The chemical problem at this site was how to cover a stretch of beta strands rich in nonpolar side chains while accommodating the charged and polar groups around them. The target was the CRISPR-associated endoribonuclease Cas2 from Thermoprotei, possibly just one domain of it, and the binder was an 81-residue helical miniprotein.

Target sequence: MYVVVAYDISDEKVRGKVRRLLRRYGLSFISRSVYAGRLSWNRALLISERVAKYLEERDSVVIVPVQNVDFSRTLIVTQNKISKNELQIYVAGEDI

Starting binder: MSSSSSSERRERIVRLLLKAGLAVALLNDDDAEELRREAARIESQSPEEARRTVEEAYKRRGDGSFESFLEVLERFLERSS

Backbone model:
């Protein structure tokens, strides 16, 4: 599966952690705040869980599958303490 | 001053979704510089302007992938209304 990851993160320390995490999973820099590459869905979920712990109130990350244009599996990741419903609802194409 | 965290966060997430959608539209062009220019434009645009920027990129592809992206955006807007 091929994914695009875009983020909007204010704190440079958090941005650095997210960039290193994305590179560790084999994603490549495309443009400012945008990474892309091959990623299994299970690994995309792992990234989202780890990132959610770092994010601050106004930060967001989106992970969009590209091959087969399966936007229904888009993940929108926001801060844990604010985003419980937003995280679940903003995942495109979720069956629930 | 405090632009309401809910309204501001909604707008930022919409912009982020549009930026990701732009990257999806342009990846097959192998033109990372065009992607960087268009992504930078979206950051300074209103959500409505940014939507048009993404729509235009999808029209160049000549397929229906823009409709799938719009469904994601509409779900987000409905949830946030």
């Amino acid at each position: 599966m091929y994914v695009v990851v875009a983020y909007d993160i204010s704190d440079e320390k958090v941005r650095g952690k997210v960039r290193r995490l994305l590179r560790r999973y084999g994603l490549s820099f495309i443009s400012r705040s945008v990474y892309a590459g091959r990623l299994s869905w299970n690994r995309a979920l792992l990234i989202s869980e780890r990132v959610a712990k770092y994010l601050e109130e106004r930060d967001s990350v989106v992970i969009v599958p590209v091959q087969n244009v399966d936007f229904s599996r888009t993940l929108i990741v926001t801060q844990n303490k604010i985003s419980k419903n937003e995280l679940q609802i903003y995942v495109a194409g979720e069956d629930i | 001053m405090s632009s309401s965290s809910s309204s501001e966060r909604r707008e930022r997430i919409v912009r982020l979704l549009l930026k990701a959608g732009l990257a999806v539209a342009l990846l097959n062009d192998d033109d990372a510089e065009e992607l960087r220019r268009e992504a930078a434009r979206i950051e300074s645009q209103s959500p409505e302007e940014a939507r048009r920027t993404v729509e235009e990129a999808y029209k160049r592809r000549g397929d229906g992938s823009f409709e799938s992206f719009l469904e994601v955006l509409e779900r987000f807007l409905e949830r946030s209304s």

All structures and binding effects here were computed and would need confirming by experiment. Each step modified the running best, and mutations were kept only when they improved on it.

The first step changed the binder's leucine 17 to glutamine, in helix 1, where the leucine had rested against the target's Val62 and Ile76. What the mutation produced was weaker predicted binding. The variant could not be placed reliably on the target, probably because a polar amide was a poor partner for those hydrocarbon side chains.

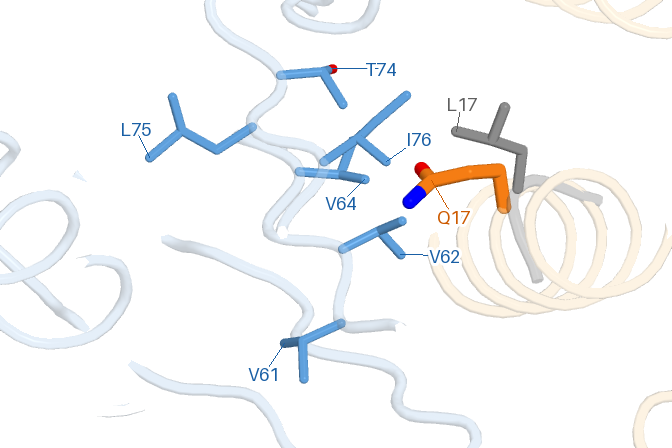
Leucine 17 to glutamine, overlaid on the earlier pose near the target's Val62 and Ile76, with the old side chain gray, the new one orange and target residues blue. Throughout, dashed lines are the polar contacts of just the one model drawn; only those that persist from model to model count as bonds in the text.

Next came alanine 20 to lysine, one turn along, where the alanine had grazed the target's Val4, Ala6, Val62 and Val64. In this model, the mutation appeared to leave the binder worse at binding. No dependable pose emerged. A long, charged side chain presumably found neither room nor a countercharge in that nonpolar spot.

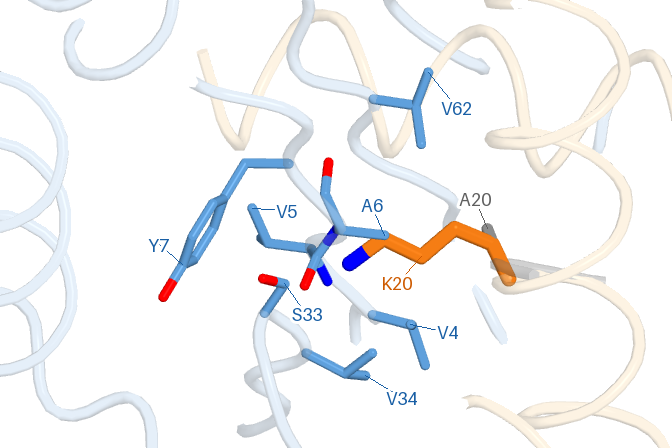
Alanine 20 to lysine, overlaid on the earlier pose near the target's Val4, Ala6 and Val62.

In helix 4, phenylalanine 76 to tyrosine altered a ring that had only brushed the target's Tyr90. Set against the running best, the variant was predicted to be a roughly equivalent binder, and it was not kept. The tyrosine lay against the target's Ile76, while the binder's Arg9 lost a hydrogen bond to the target's Glu57 backbone. Gain and loss may have cancelled.

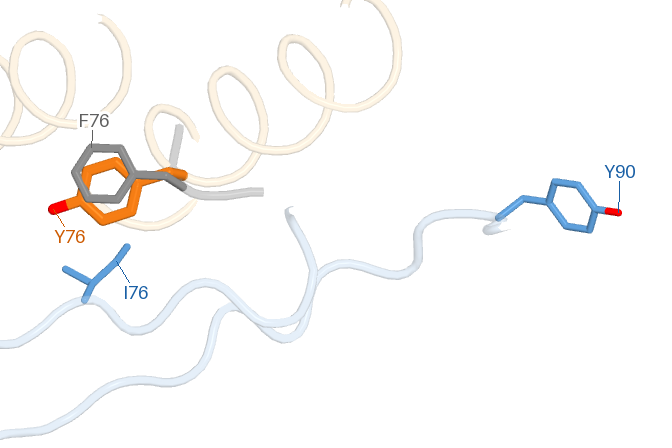
Phenylalanine 76 to tyrosine, with the target's Ile76 and Tyr90.

Arginine 12 to tyrosine, in helix 1, replaced a residue that had formed a salt bridge with the target's Asp8. Against the target, this variant was predicted to perform worse than the running best. Its placement was uncertain, but losing the positive charge opposite Asp8 was a likely cause.

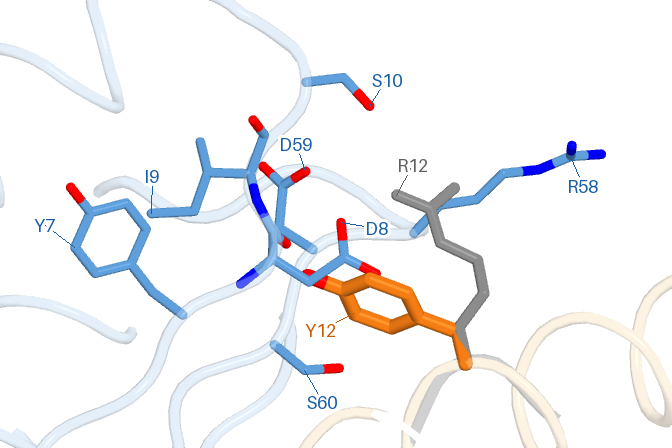
Arginine 12 to tyrosine, overlaid on the earlier pose near the target's Asp8, Ser10 and Arg58.

The following step combined leucine 17 to glutamine with arginine 75 to lysine. The leucine had contacted the target's Val62 and Ile76, while the arginine, in helix 4, had no steady partner. With both made, the binder was expected to bind worse. Again there was no trustworthy pose, and the glutamine was the likelier cause, having done the same alone.

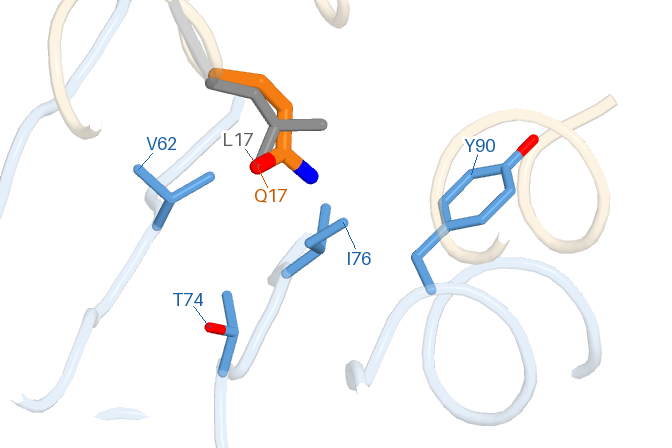
Leucine 17 to glutamine from the double mutant, overlaid on the earlier pose near the target's Val62 and Ile76.

Phenylalanine 69 to tryptophan enlarged a helix 4 ring that had leaned on the target's Phe71. When it was applied, predicted binding strengthened, and this became the running best. The tryptophan kept Phe71 and also reached the target's Val64 and Thr74, while the binder's Arg9 gained a hydrogen bond to the target's Thr78. The broader indole ring probably covered surface that phenylalanine had left open.

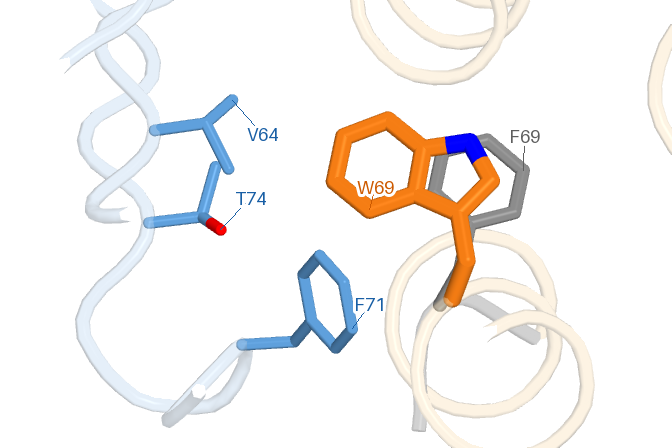
Phenylalanine 69 to tryptophan, with the target's Val64, Phe71 and Thr74.

A turn further on, valine 72 to glutamate changed another residue touching the target's Phe71. The result was weaker predicted binding. The glutamate variant had no well-defined pose, plausibly because a carboxylate is costly to strip of water beside an aromatic face.

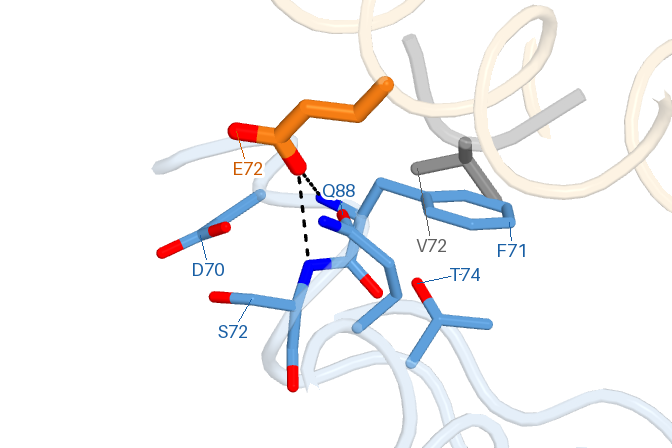
Valine 72 to glutamate, with the target's Asp70, Phe71 and Ser72.

Leucine 16 to arginine went to the middle of helix 1, where the leucine had nestled among the target's Ala6, Tyr7, Asp8, Ser60, Val61 and Val62. In this model, it left the binder far worse at binding. No reliable complex formed. Even with Asp8 nearby, a long cation apparently could not replace a compact hydrophobic side chain in so enclosed a position.

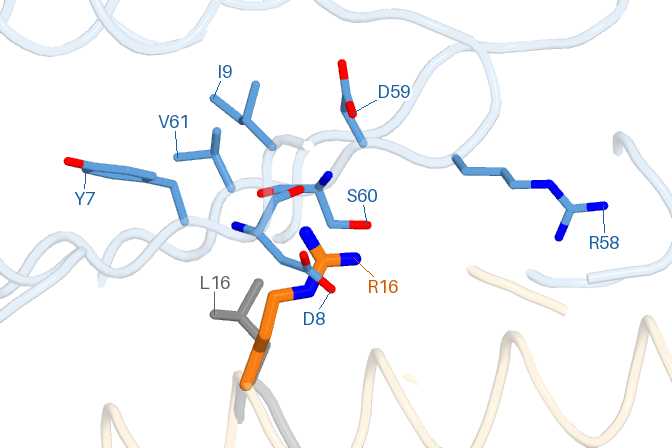
Leucine 16 to arginine, overlaid on the earlier pose near the target's Tyr7, Asp8, Ser60 and Val61.

One step then paired serine 6 to glutamate, in helix 1, with serine 80 to leucine, in helix 4. Neither serine had touched the target steadily. Set against the running best, the variant was a stronger predicted binder, and both mutations were kept.

Glu6 still had no steady partner, and Leu80 grazed the target's Lys81. The binder's Phe76 settled against the target's Tyr90, and the backbone of its Ser81 hydrogen-bonded to Lys81. Meanwhile, the binder's Glu8 lost its salt bridge to the target's Arg58, and Leu16 lost the target's Val61. Better seating of the binder's C-terminal end may have helped, but neither mutation could be credited alone.

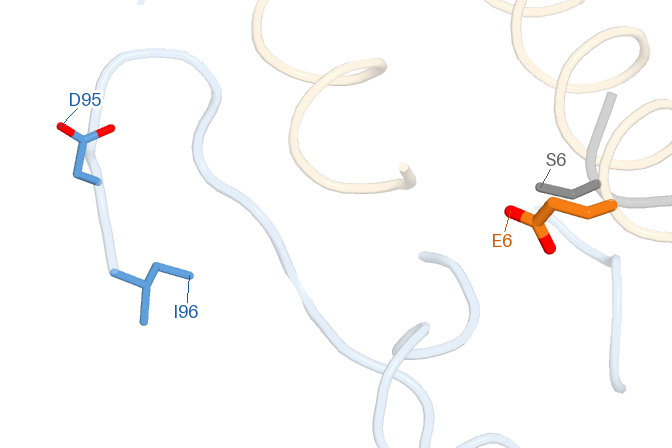
Serine 6 to glutamate, with the target's Asp95 and Ile96.

Serine 68 to tryptophan replaced a small helix 4 residue lying against the target's Phe71. Against the target, the variant was predicted to perform far worse than the running best. It could not be positioned with confidence. Unlike neighboring position 69, this one probably lacked space for an indole.

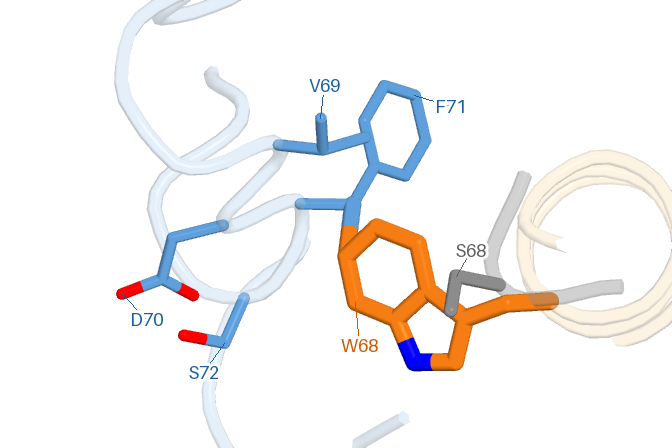
Serine 68 to tryptophan, with the target's Val69, Asp70 and Phe71.

Leucine 26 to valine shortened a helix 1 residue with no steady target contact. With this change, the binder was expected to bind worse. The valine made no steady contact either, and the binder's Trp69 regained a contact with the target's Thr74 that had lapsed, so the contacts did not explain the result. Valine's lower helix propensity was one possibility.

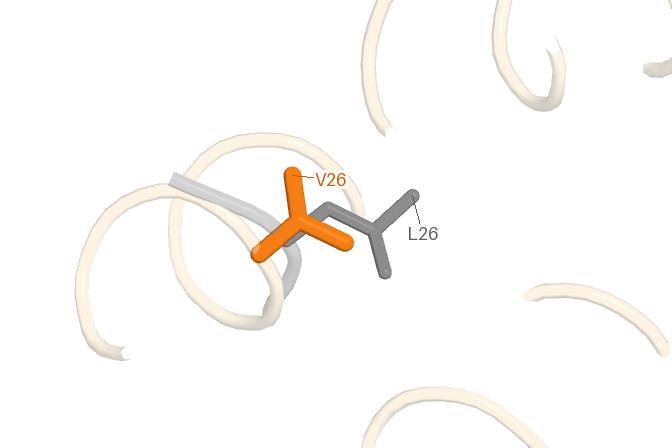
Leucine 26 to valine, with no target residue close enough to be drawn.

In helix 2, alanine 39 to isoleucine enlarged a residue that had just reached the target's Ser31. When it was applied, modelled binding strengthened, and the mutation was carried forward. The isoleucine lightly touched Ser31 and Val34 of the target. The binder's Tyr58 and Val72 gained contacts with the target's Phe71 and Ser72, respectively, and its Arg79 hydrogen-bonded to the target's Ala92 backbone, though Arg12 lost a hydrogen bond to the target's Ser10. Filling a small gap may have settled the wider interface.

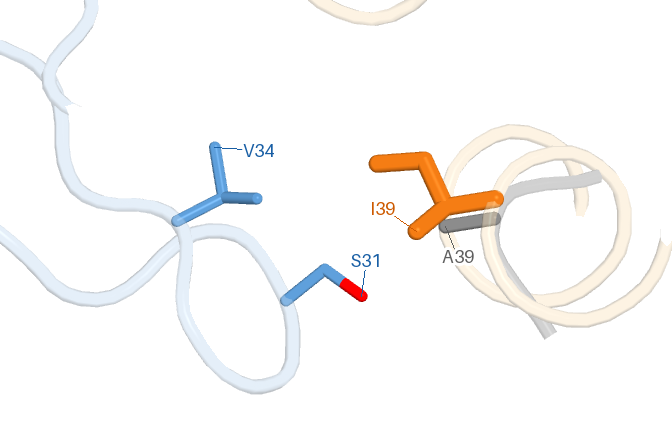
Alanine 39 to isoleucine, with the target's Ser31 and Val34.

Glycine 21 to alanine added a methyl group in helix 1, at a position with no steady target contact. What it produced was tighter predicted binding, making this the running best. The alanine also stayed clear of the target. The binder's Ile13 gained the target's Thr78, while Val24 lost the target's Phe71 and Arg12 lost a hydrogen bond to the target's Arg58 backbone. Since alanine favors a helix more than glycine does, the benefit may have been internal.

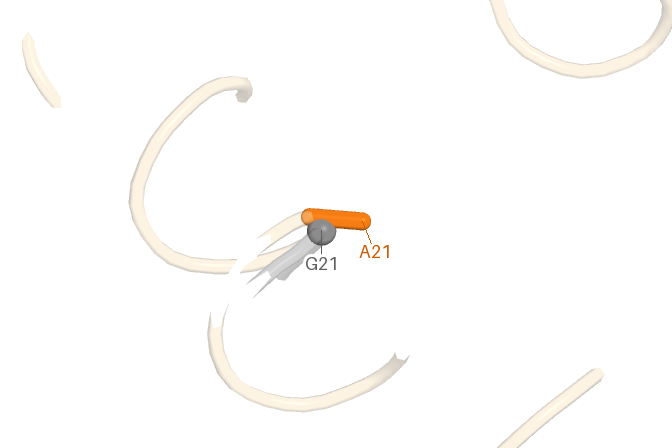
Glycine 21 to alanine, with no target residue near enough to be shown.

Arginine 75 to lysine was then tried alone, the arginine having had no steady partner. In this model, the binder appeared about as good at binding as before, and the arginine stayed. The lysine only skimmed the target's Ala92 and Asp95. Keeping the charge at a peripheral position seemed to change little, consistent with glutamine having caused the earlier double mutant's decline.

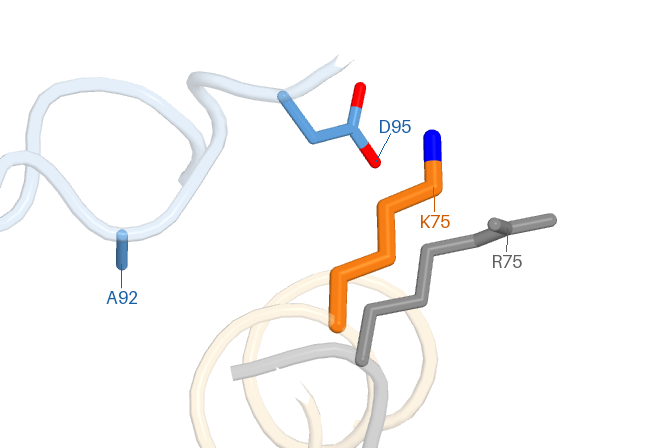
Arginine 75 to lysine, with the target's Ala92 and Asp95.

Phenylalanine 76 to tyrosine returned, with the phenylalanine now resting on both Ile76 and Tyr90 of the target. Set against the running best, the variant was a weaker predicted binder. The tyrosine kept only Ile76. The binder's Arg9, Ile13 and Leu27 lost packing against the target's Gln79, Thr78 and Ala36, respectively, although Glu8 recovered its salt bridge to the target's Arg58. A hydroxyl tolerated while the ring sat loosely was perhaps disruptive once it fitted closely.

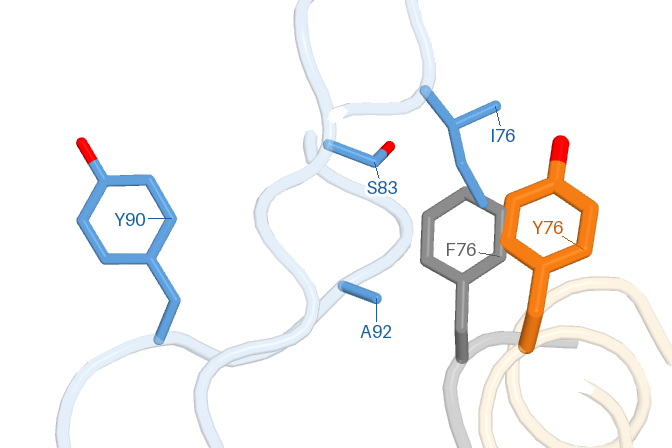
Phenylalanine 76 to tyrosine, with the target's Ile76, Tyr90 and Ala92.

Valine 72 to glutamate was also revisited, with the valine now touching the target's Phe71 and Ala92. The variant was predicted to perform worse than the running best. The glutamate held no steady contact, though the binder's Arg9 gained a hydrogen bond to the target's Thr78. As before, a charge seemed unsuited to this nonpolar contact.

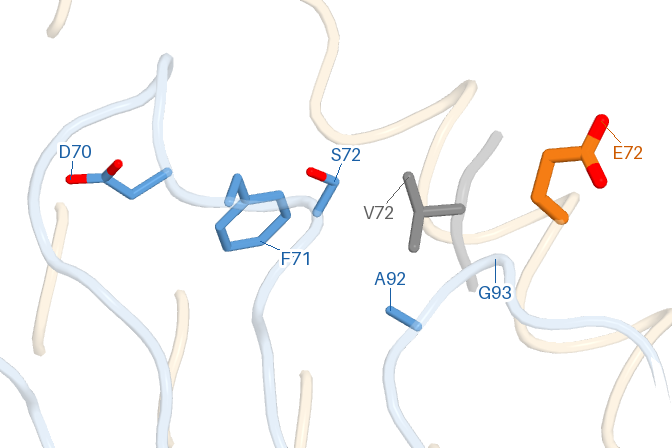
Valine 72 to glutamate, with the target's Phe71, Ser72 and Ala92.

The overall best design carried Glu6, Ala21, Ile39, Trp69 and Leu80. It was predicted to bind far better than the start, with a confidently modelled interface in which Glu6 now formed a salt bridge with the target's Lys84 and Leu80 lay against the target's Tyr90.

Final binder: MSSSSESERRERIVRLLLKAALAVALLNDDDAEELRREIARIESQSPEEARRTVEEAYKRRGDGSFESWLEVLERFLERLS

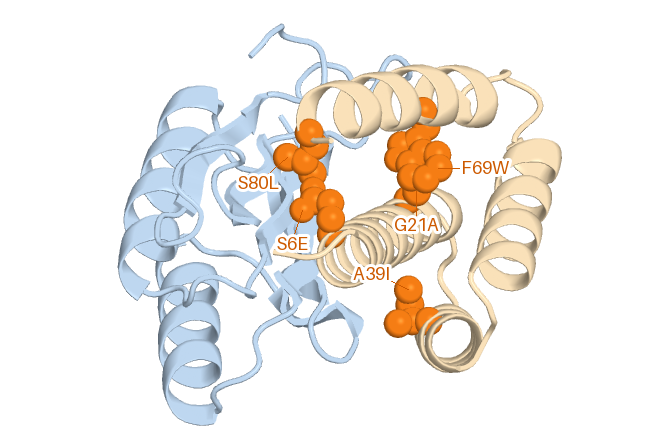
The final complex, with the target pale blue, the binder pale orange and side chains that differ from the start as orange spheres.

For this target, the predictions favored a nonpolar helix 1 face over the strands: leucines at binder positions 16 and 17 against the target's Val62 and its neighbors, and a small alanine at 20. Beside them, they favored the binder's Arg12 opposite the target's Asp8. Helix 4 did best with tryptophan at 69 and valine at 72 around the target's Phe71, a small residue at 68, and phenylalanine at 76 against the target's Ile76 and Tyr90. Isoleucine at 39 and helix-friendly residues at 21 and 26 also scored well in the modelling. The changes to avoid were charged or polar groups at 16, 17, 20 and 72, loss of the charge at 12, bulk at 68, and a hydroxyl at 76 once that ring was closely seated.